Biochemist: The target is a Chloroflexota protein containing an NADH:ubiquinone oxidoreductase intermediate-associated protein 30 domain: MNYLILNDLSQPEAPAQWRGFSDQVMGGLSQELVTLETIVGVRALRLRGAVRLDHGGGFVQIALPLAHTDQPLDGSSYSGIRLLVWGNGEQYRLHLRTSACYRPQQFYWTPFVAPAAWQQVDLPFSAFQPKGFDQPLNSYQLTRIGIVAYGRPFEADVAVAQVGLYLG

The starting design is a 78-residue minibinder: SKAFRELVIAMVYVVSALRELTKTSPKSLQKEYQSYAKEFIELRAKPDRERNYPEFQKLYAKLENLFWKVMADRKARQ

The predicted pose of the binder on its target:
């Protein structure tokens, strides 16, 4: 089949795999709130928070580890990441990390919009840009996904119900 | 500026990773982390922080060096 589910928030164990994170931990003023909710009939993990640029910061995020027992996820048979998302119509980023991300500030990213209706969003691996290094994205070795509100002042309100790999 | 903001955000990622990694490190590395993390928080809170861009760059270099030491220590214990 053309779709591999990585995390489905209708499952009772799925929320515990996610971690919230912001620039507040080290003296920034962005603060995240992460809740499990039912939104328009769909169980989802909801990220809210004011993104603030004060103190040189500016992000809130939730992250899903993909590598278990030191084994990265081999996504090379797929075209990219599929999200089922709902939000406030703002632009967000999807961050990806791979085994090539030796340093914490290294990742790959692409933008997406979270509309005020449940939407399937397909983000091909070819759309991701590296940050903090020049390595091309290697989908053989995926280690982490992040949904990130980044880099400008705004109110984040985005929810994810499902994350997977698609082939299209 | 965008460059300054990107530097500070990169430093947040490094400091946050070091917070977790140093929990299992020797005490000397834990103390070094605590010192740099405190310096970072204080530097971020100053009212003229972008005028202190060189101090941020110096601290980033210290954080990168500490990260290398922590990773070398962890590799030696495998």
């Amino acid at each position: 089949m053309n779709y591999l589910i990585l995390n489905d928030l209708s499952q009772p164990e799925a929320p515990a795999q996610w971690r919230g994170f912001s620039d507040q931990v080290m003296g920034g003023l962005s603060q995240e709130l992460v809740t499990l909710e039912t939104i328009v009939g769909v169980r989802a993990l909801r990220l809210r928070g004011a993104v603030r640029l004060d103190h040189g910061g500016g992000f809130v995020q939730i992250a899903l580890p993909l590598a278990h027992t030191d084994q990265p996820l081999d996504g090379s048979s797929y075209s990219g990441i599929r999200l089922l998302v709902w939000g406030n119509g703002e632009q967000y980023r999807l961050h990806l990390r791979t085994s090539a991300c030796y340093r914490p500030q290294q990742f790959y990213w692409t933008p997406f919009v979270a509309p005020a209706a449940w939407q399937q969003v397909d983000l091909p691996f070819s759309a991701f840009q590296p940050k903090g290094f020049d390595q091309p994205l290697n989908s053989y070795q995926l280690t982490r996904i992040g949904i990130v509100a980044y880099g400008r002042p705004f109110e984040a309100d985005v929810a994810v119900a499902q994350v997977g790999l698609y082939l299209g | 500026s965008k460059a300054f903001r990107e530097l500070v955000i990169a430093m947040v990622y490094v400091v946050s990773a070091l917070r977790e990694l140093t929990k299992t490190s020797p005490k000397s590395l834990q103390k070094e982390y605590q010192s740099y993390a405190k310096e970072f928080i204080e530097l971020r809170a100053k009212p003229d922080r972008e005028r202190n861009y060189p101090e941020f760059q110096k601290l980033y270099a210290k954080l990168e060096n500490l990260f290398w030491k922590v990773m070398a220590d962890r590799k030696a214990r495998q």

Where does it sit?

Structural biologist: Its three helices meet a site that includes the target's aromatic Phe21, Phe59 and Tyr150, the charged Asp23 and Lys131, and loops around Met26, Gly56 and Gln105. All structures and outcomes here are computed predictions, not measurements. Each mutant is compared with the parent sequence, meaning the best design so far.

Biochemist: Would the glutamate 6 to tryptophan mutant outcompete the parent sequence for the target?

Structural biologist: No, it is predicted to lose badly. Glu6, on helix 1, forms a salt bridge with the target's Lys131 and a hydrogen bond to its Tyr150. Tryptophan removes the charge and adds bulk, either of which may explain why no reliable pose emerges.

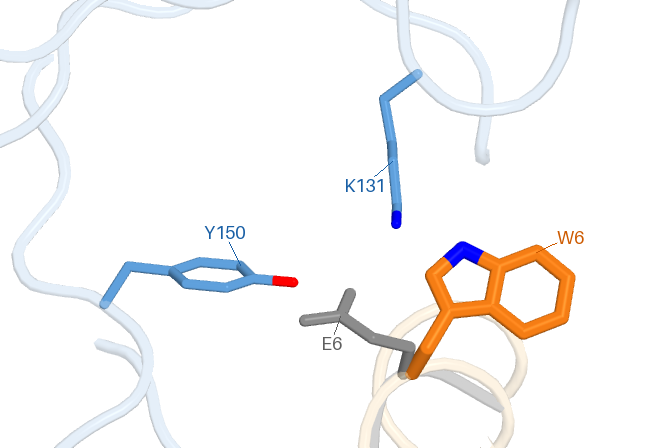
Glutamate 6 (gray) to tryptophan (orange), with the mutant laid onto the parent's pose and target Lys131 and Tyr150 in blue. Throughout, dashed lines are the polar contacts of just the one model drawn; a bond that most other predictions lack is treated as absent in the text.

Biochemist: How does arginine 44 to leucine stack up against the parent sequence?

Structural biologist: Far behind in predicted binding. From helix 2, Arg44 pairs with the target's Asp23 and hydrogen-bonds to the target backbone at Asp23, Met26 and His55. A leucine side chain can do neither, and the mutant cannot be placed with confidence.

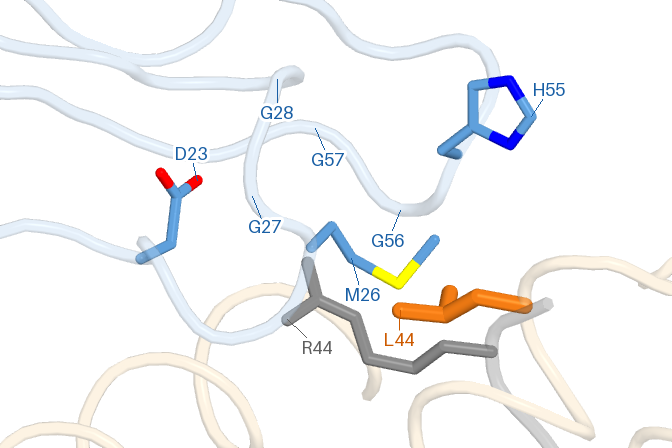
Arginine 44 to leucine, near target Asp23, Met26 and His55.

Biochemist: Up, down, or flat: binding after isoleucine 9 to tryptophan?

Structural biologist: Sharply down, in the prediction. Ile9, on helix 1, nestles against target Gly57, Phe59 and Tyr150. The mutant has no convincing pose, which suggests that this space is too tight for an indole ring.

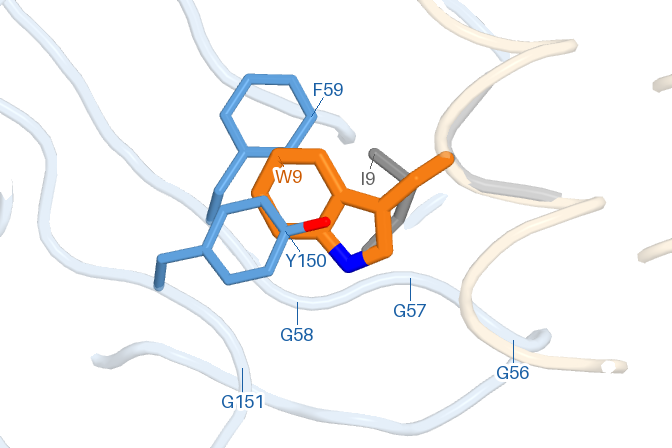
Isoleucine 9 to tryptophan, laid onto the parent's pose beside target Gly57, Phe59 and Tyr150.

Biochemist: Would arginine 44 to glutamine outcompete the parent sequence?

Structural biologist: No, it is expected to lose. The binder adopts a different pose, with Gln44 against target Val40, Ala117 and Trp118, hydrogen-bonded to the Trp118 backbone. Shorter and uncharged, glutamine apparently cannot maintain arginine's network around target Asp23.

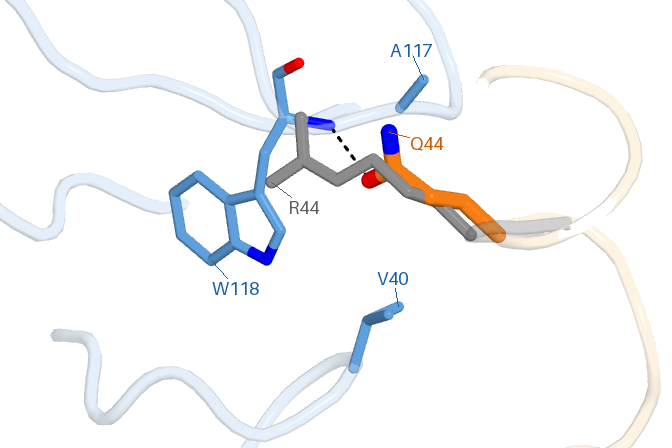
Arginine 44 to glutamine, with the old binder laid onto the new pose by target Val40, Ala117 and Trp118.

Biochemist: How does arginine 44 to alanine compare?

Structural biologist: Far behind on modelled binding, with no dependable pose. A methyl group offers nothing to target Asp23 or the nearby backbone. Taken with leucine and glutamine, this suggests the position needs arginine's combination of reach, charge and hydrogen-bond donors.

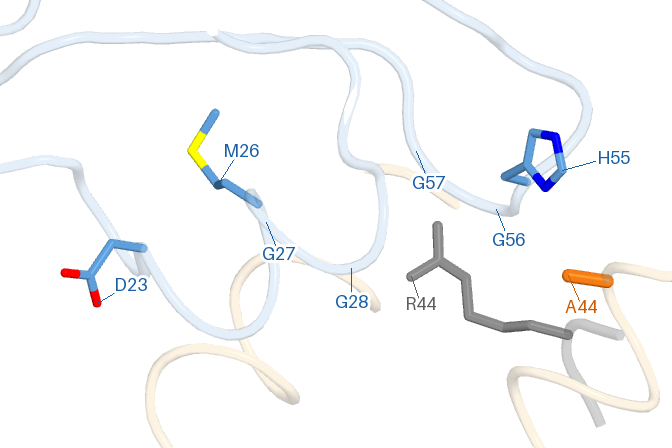
Arginine 44 to alanine, near target Asp23, Met26 and His55.

Biochemist: Is binding up, down, or flat after glutamate 64 to glutamine?

Structural biologist: Predicted to go down. Glu64, on helix 3, makes a salt bridge with target Arg103 and a hydrogen bond to target Gln105. Glutamine keeps that hydrogen bond and touches Arg103, but gives up the ion pair. Since the shapes are so similar, the missing charge is the likely cause.

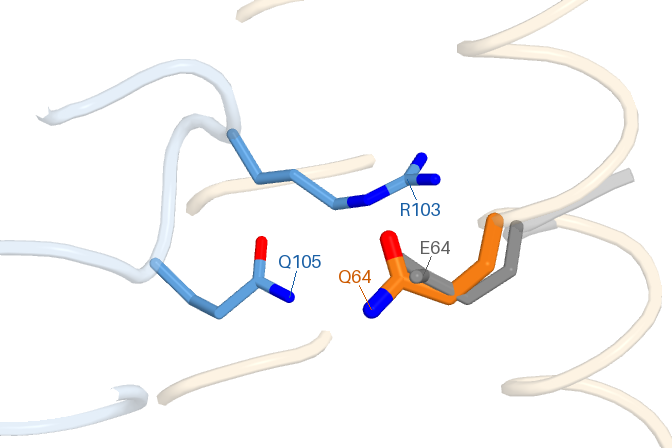
Glutamate 64 to glutamine, with target Arg103 and Gln105.

Biochemist: Would the valine 12 to isoleucine mutant beat the parent sequence to the target?

Structural biologist: No, the prediction is that it would lose. Either side chain at this helix 1 position rests on target Asp23 and Phe59, and the binder's Tyr13 even gains a hydrogen bond to target Gln61. The contacts don't explain the drop.

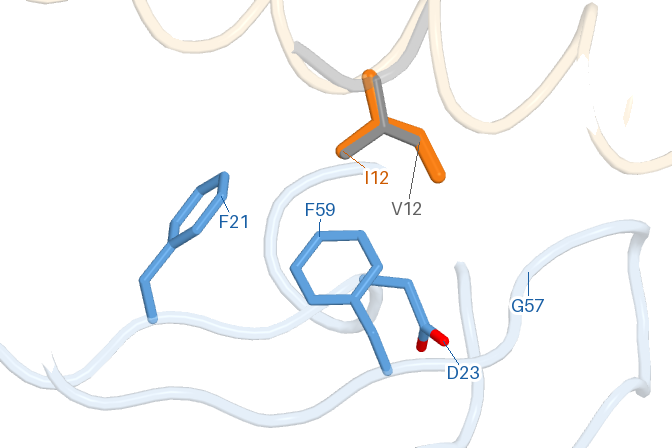
Valine 12 to isoleucine, among target Phe21, Asp23, Gly57 and Phe59.

Biochemist: Where does alanine 10 to histidine stand against the parent sequence?

Structural biologist: Far behind, as computed. Ala10 lies on helix 1 against the target's Gln105. With histidine no trustworthy pose appears, perhaps because the ring needs more room than this close approach allows.

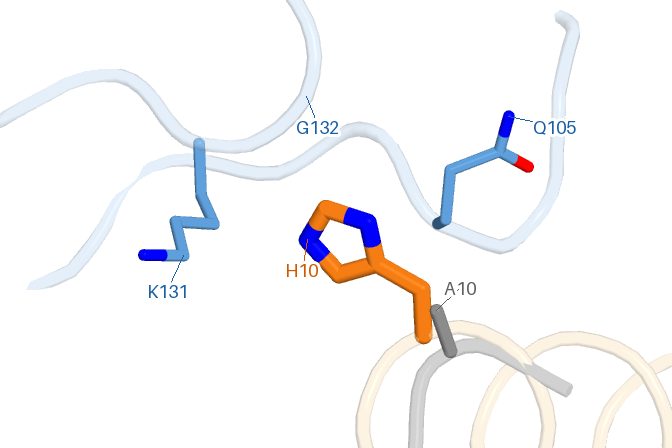
Alanine 10 to histidine, near target Gln105, Lys131 and Gly132.

Biochemist: Up, down, or flat for valine 8 to histidine?

Structural biologist: Predicted binding goes a long way down. Val8, also on helix 1, leans on target Gly56, whereas the mutant's placement is uncertain. Glycine has no side chain, so valine meets the loop's backbone directly, and a larger, more polar ring probably fits poorly there.

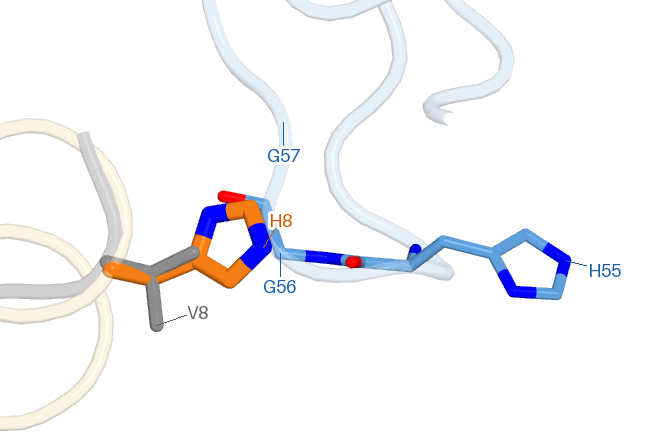
Valine 8 to histidine, beside target His55, Gly56 and Gly57.

Biochemist: Would tyrosine 60 to serine outcompete the parent sequence?

Structural biologist: No, it is expected to lose by a wide margin. Tyr60 extends from helix 3 to hydrogen-bond with target Gln105. Serine also has a hydroxyl, but presumably cannot span the distance, and the mutant lacks a reliable pose.

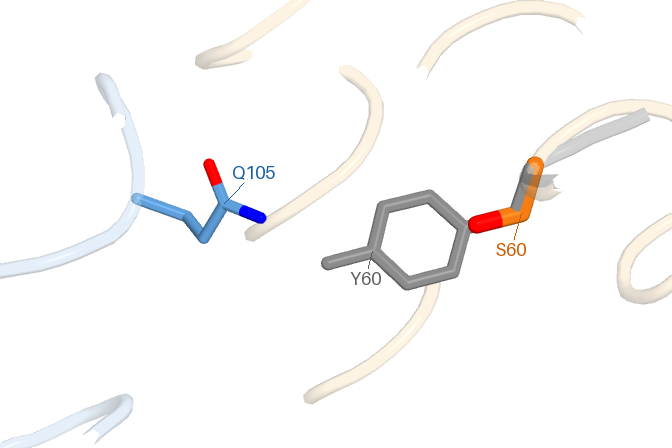
Tyrosine 60 to serine, laid onto the parent's pose next to target Gln105.

Biochemist: How does arginine 49 to proline stack up?

Structural biologist: Ahead on predicted binding, so this mutant becomes the parent sequence. Both residues touch target His55 from helix 3. The gains lie elsewhere: binder Phe4 meets target Gly56, and binder Arg5 reaches target Gly151 and hydrogen-bonds to its backbone. Proline restricts the main chain, which might subtly adjust how the helices sit.

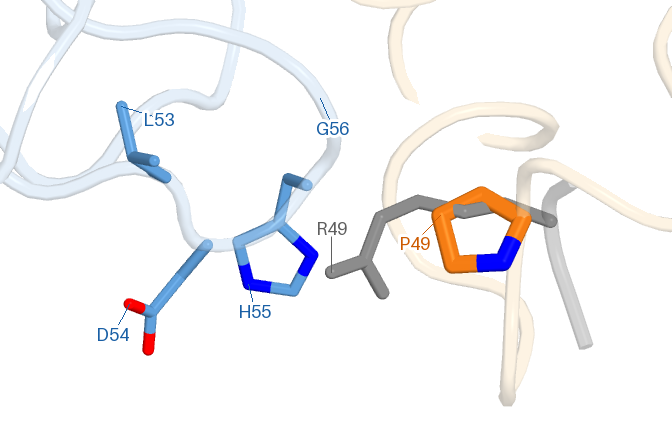
Arginine 49 to proline, by the target loop from Leu53 to Gly56.

Biochemist: Up, down, or flat: binding after tryptophan 68 to aspartate?

Structural biologist: Up, by prediction. Trp68, on helix 3, simply lies against target Arg103. Aspartate forms a salt bridge with it and a hydrogen bond to target Tyr102, so complementary charge seems to suit this loop. Binder Glu64 also engages Arg103 more closely, although binder Arg5 loses its hydrogen bond to target Gly151. Asp68 joins Pro49 in the parent sequence.

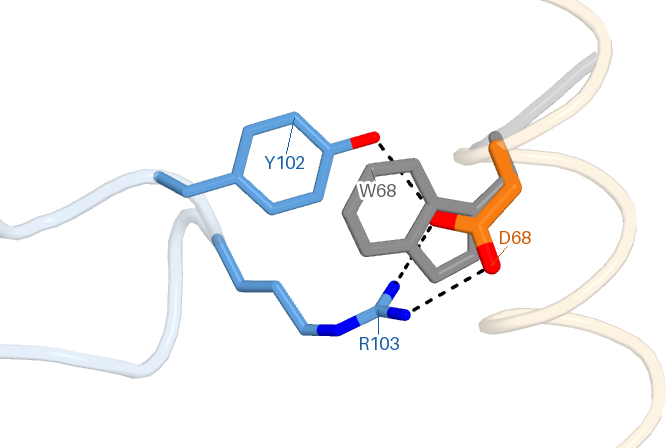
Tryptophan 68 to aspartate, with target Tyr102 and Arg103.

Biochemist: Would isoleucine 41 to lysine outcompete that parent sequence?

Structural biologist: Plausibly not; they are predicted to be evenly matched. Both side chains contact target Met26 from helix 2, and lysine's hydrocarbon stem can probably stand in for isoleucine. The substitution is not carried forward.

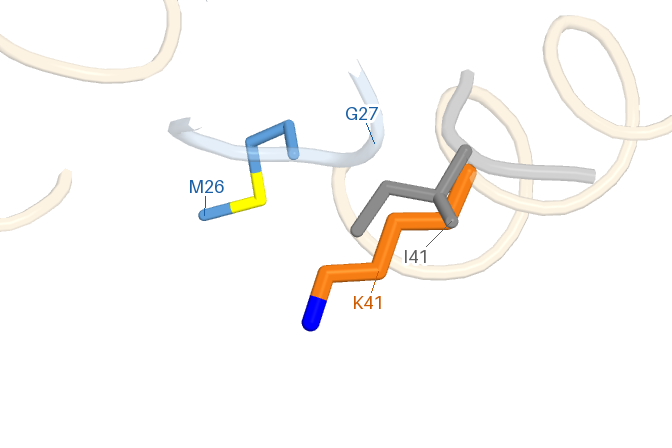
Isoleucine 41 to lysine, beside target Met26 and Gly27.

Biochemist: How does arginine 5 to asparagine compare with the parent sequence?

Structural biologist: Ahead of it in modelled binding. Arg5, on helix 1, lies against target Leu53 and Gly151, whereas Asn5 touches target Gly57 and hydrogen-bonds to its backbone. A short amide seems well suited to this glycine-rich loop. Binder Val8 now reaches Gly57 too, while binder Ile41 and Arg44 settle against target Gly27, with Arg44 no longer resting on target Met26. The parent sequence takes on Asn5.

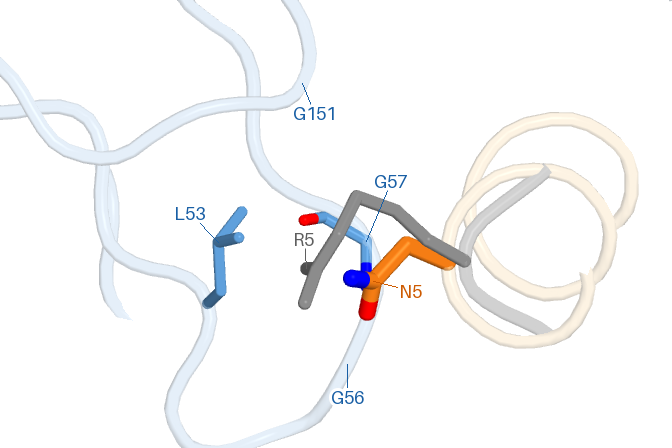
Arginine 5 to asparagine, among target Leu53, Gly56, Gly57 and Gly151.

Biochemist: And phenylalanine 40 to isoleucine: up, down, or flat?

Structural biologist: Computed binding is down, so Phe40 stays. Isoleucine still meets target Met26 from helix 2, but binder Ile41 and Arg44 lose touch with target Gly27. The larger ring may help position this helix along the loop.

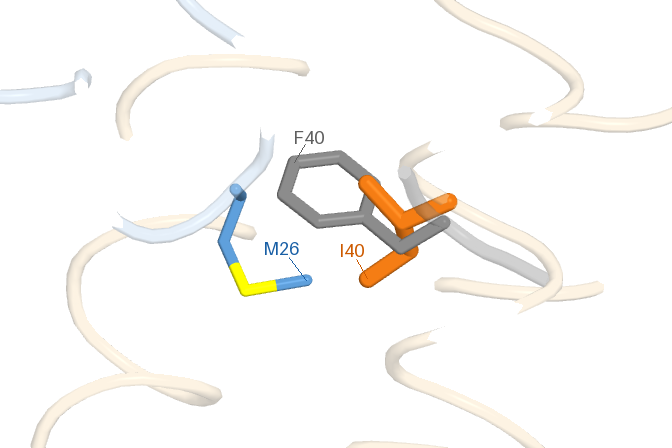
Phenylalanine 40 to isoleucine, next to target Met26.

Biochemist: Which design comes out best overall?

Structural biologist: The one combining arginine 49 to proline, tryptophan 68 to aspartate and arginine 5 to asparagine. It is predicted to bind far better than the start, with a confidently modelled interface: SKAFNELVIAMVYVVSALRELTKTSPKSLQKEYQSYAKEFIELRAKPDPERNYPEFQKLYAKLENLFDKVMADRKARQ

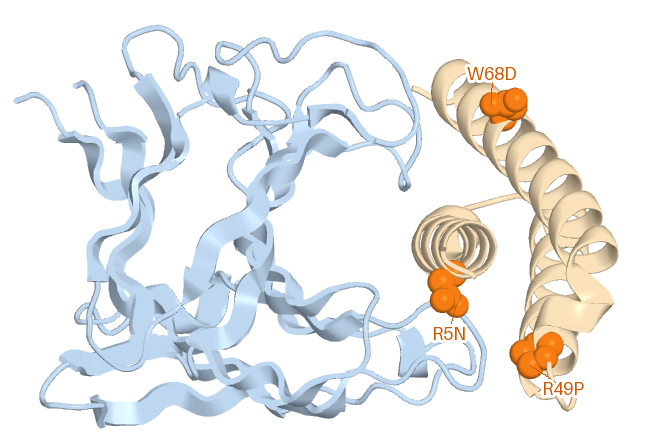
The final complex, with the target pale blue, the binder pale orange and the side chains that differ from the start as orange spheres.

Biochemist: So what does this target want from a binder?

Structural biologist: The predictions favor compact nonpolar side chains on helix 1, at Val8, Ile9, Ala10 and Val12, facing the target's glycine-rich loop, Phe59 and Gln105. Beside them, binder Tyr13 lies across target Phe21, Phe59 and Pro104, though no substitution tests it. On helix 2, phenylalanine is preferred to isoleucine at position 40, against target Met26.

Around that core, they favor matched polar partners: binder Arg44 for target Asp23 and the nearby backbone, Glu6 for target Lys131 and Tyr150, Tyr60 for target Gln105, and the acidic Glu64 and Asp68 for target Arg103. Asparagine suits binder position 5 and proline position 49, while position 41 accepts isoleucine or lysine. The things to avoid are enlarging the helix 1 side chains at 8, 9, 10 and 12, shortening Tyr60, and removing the charge at 6, 44 or 64.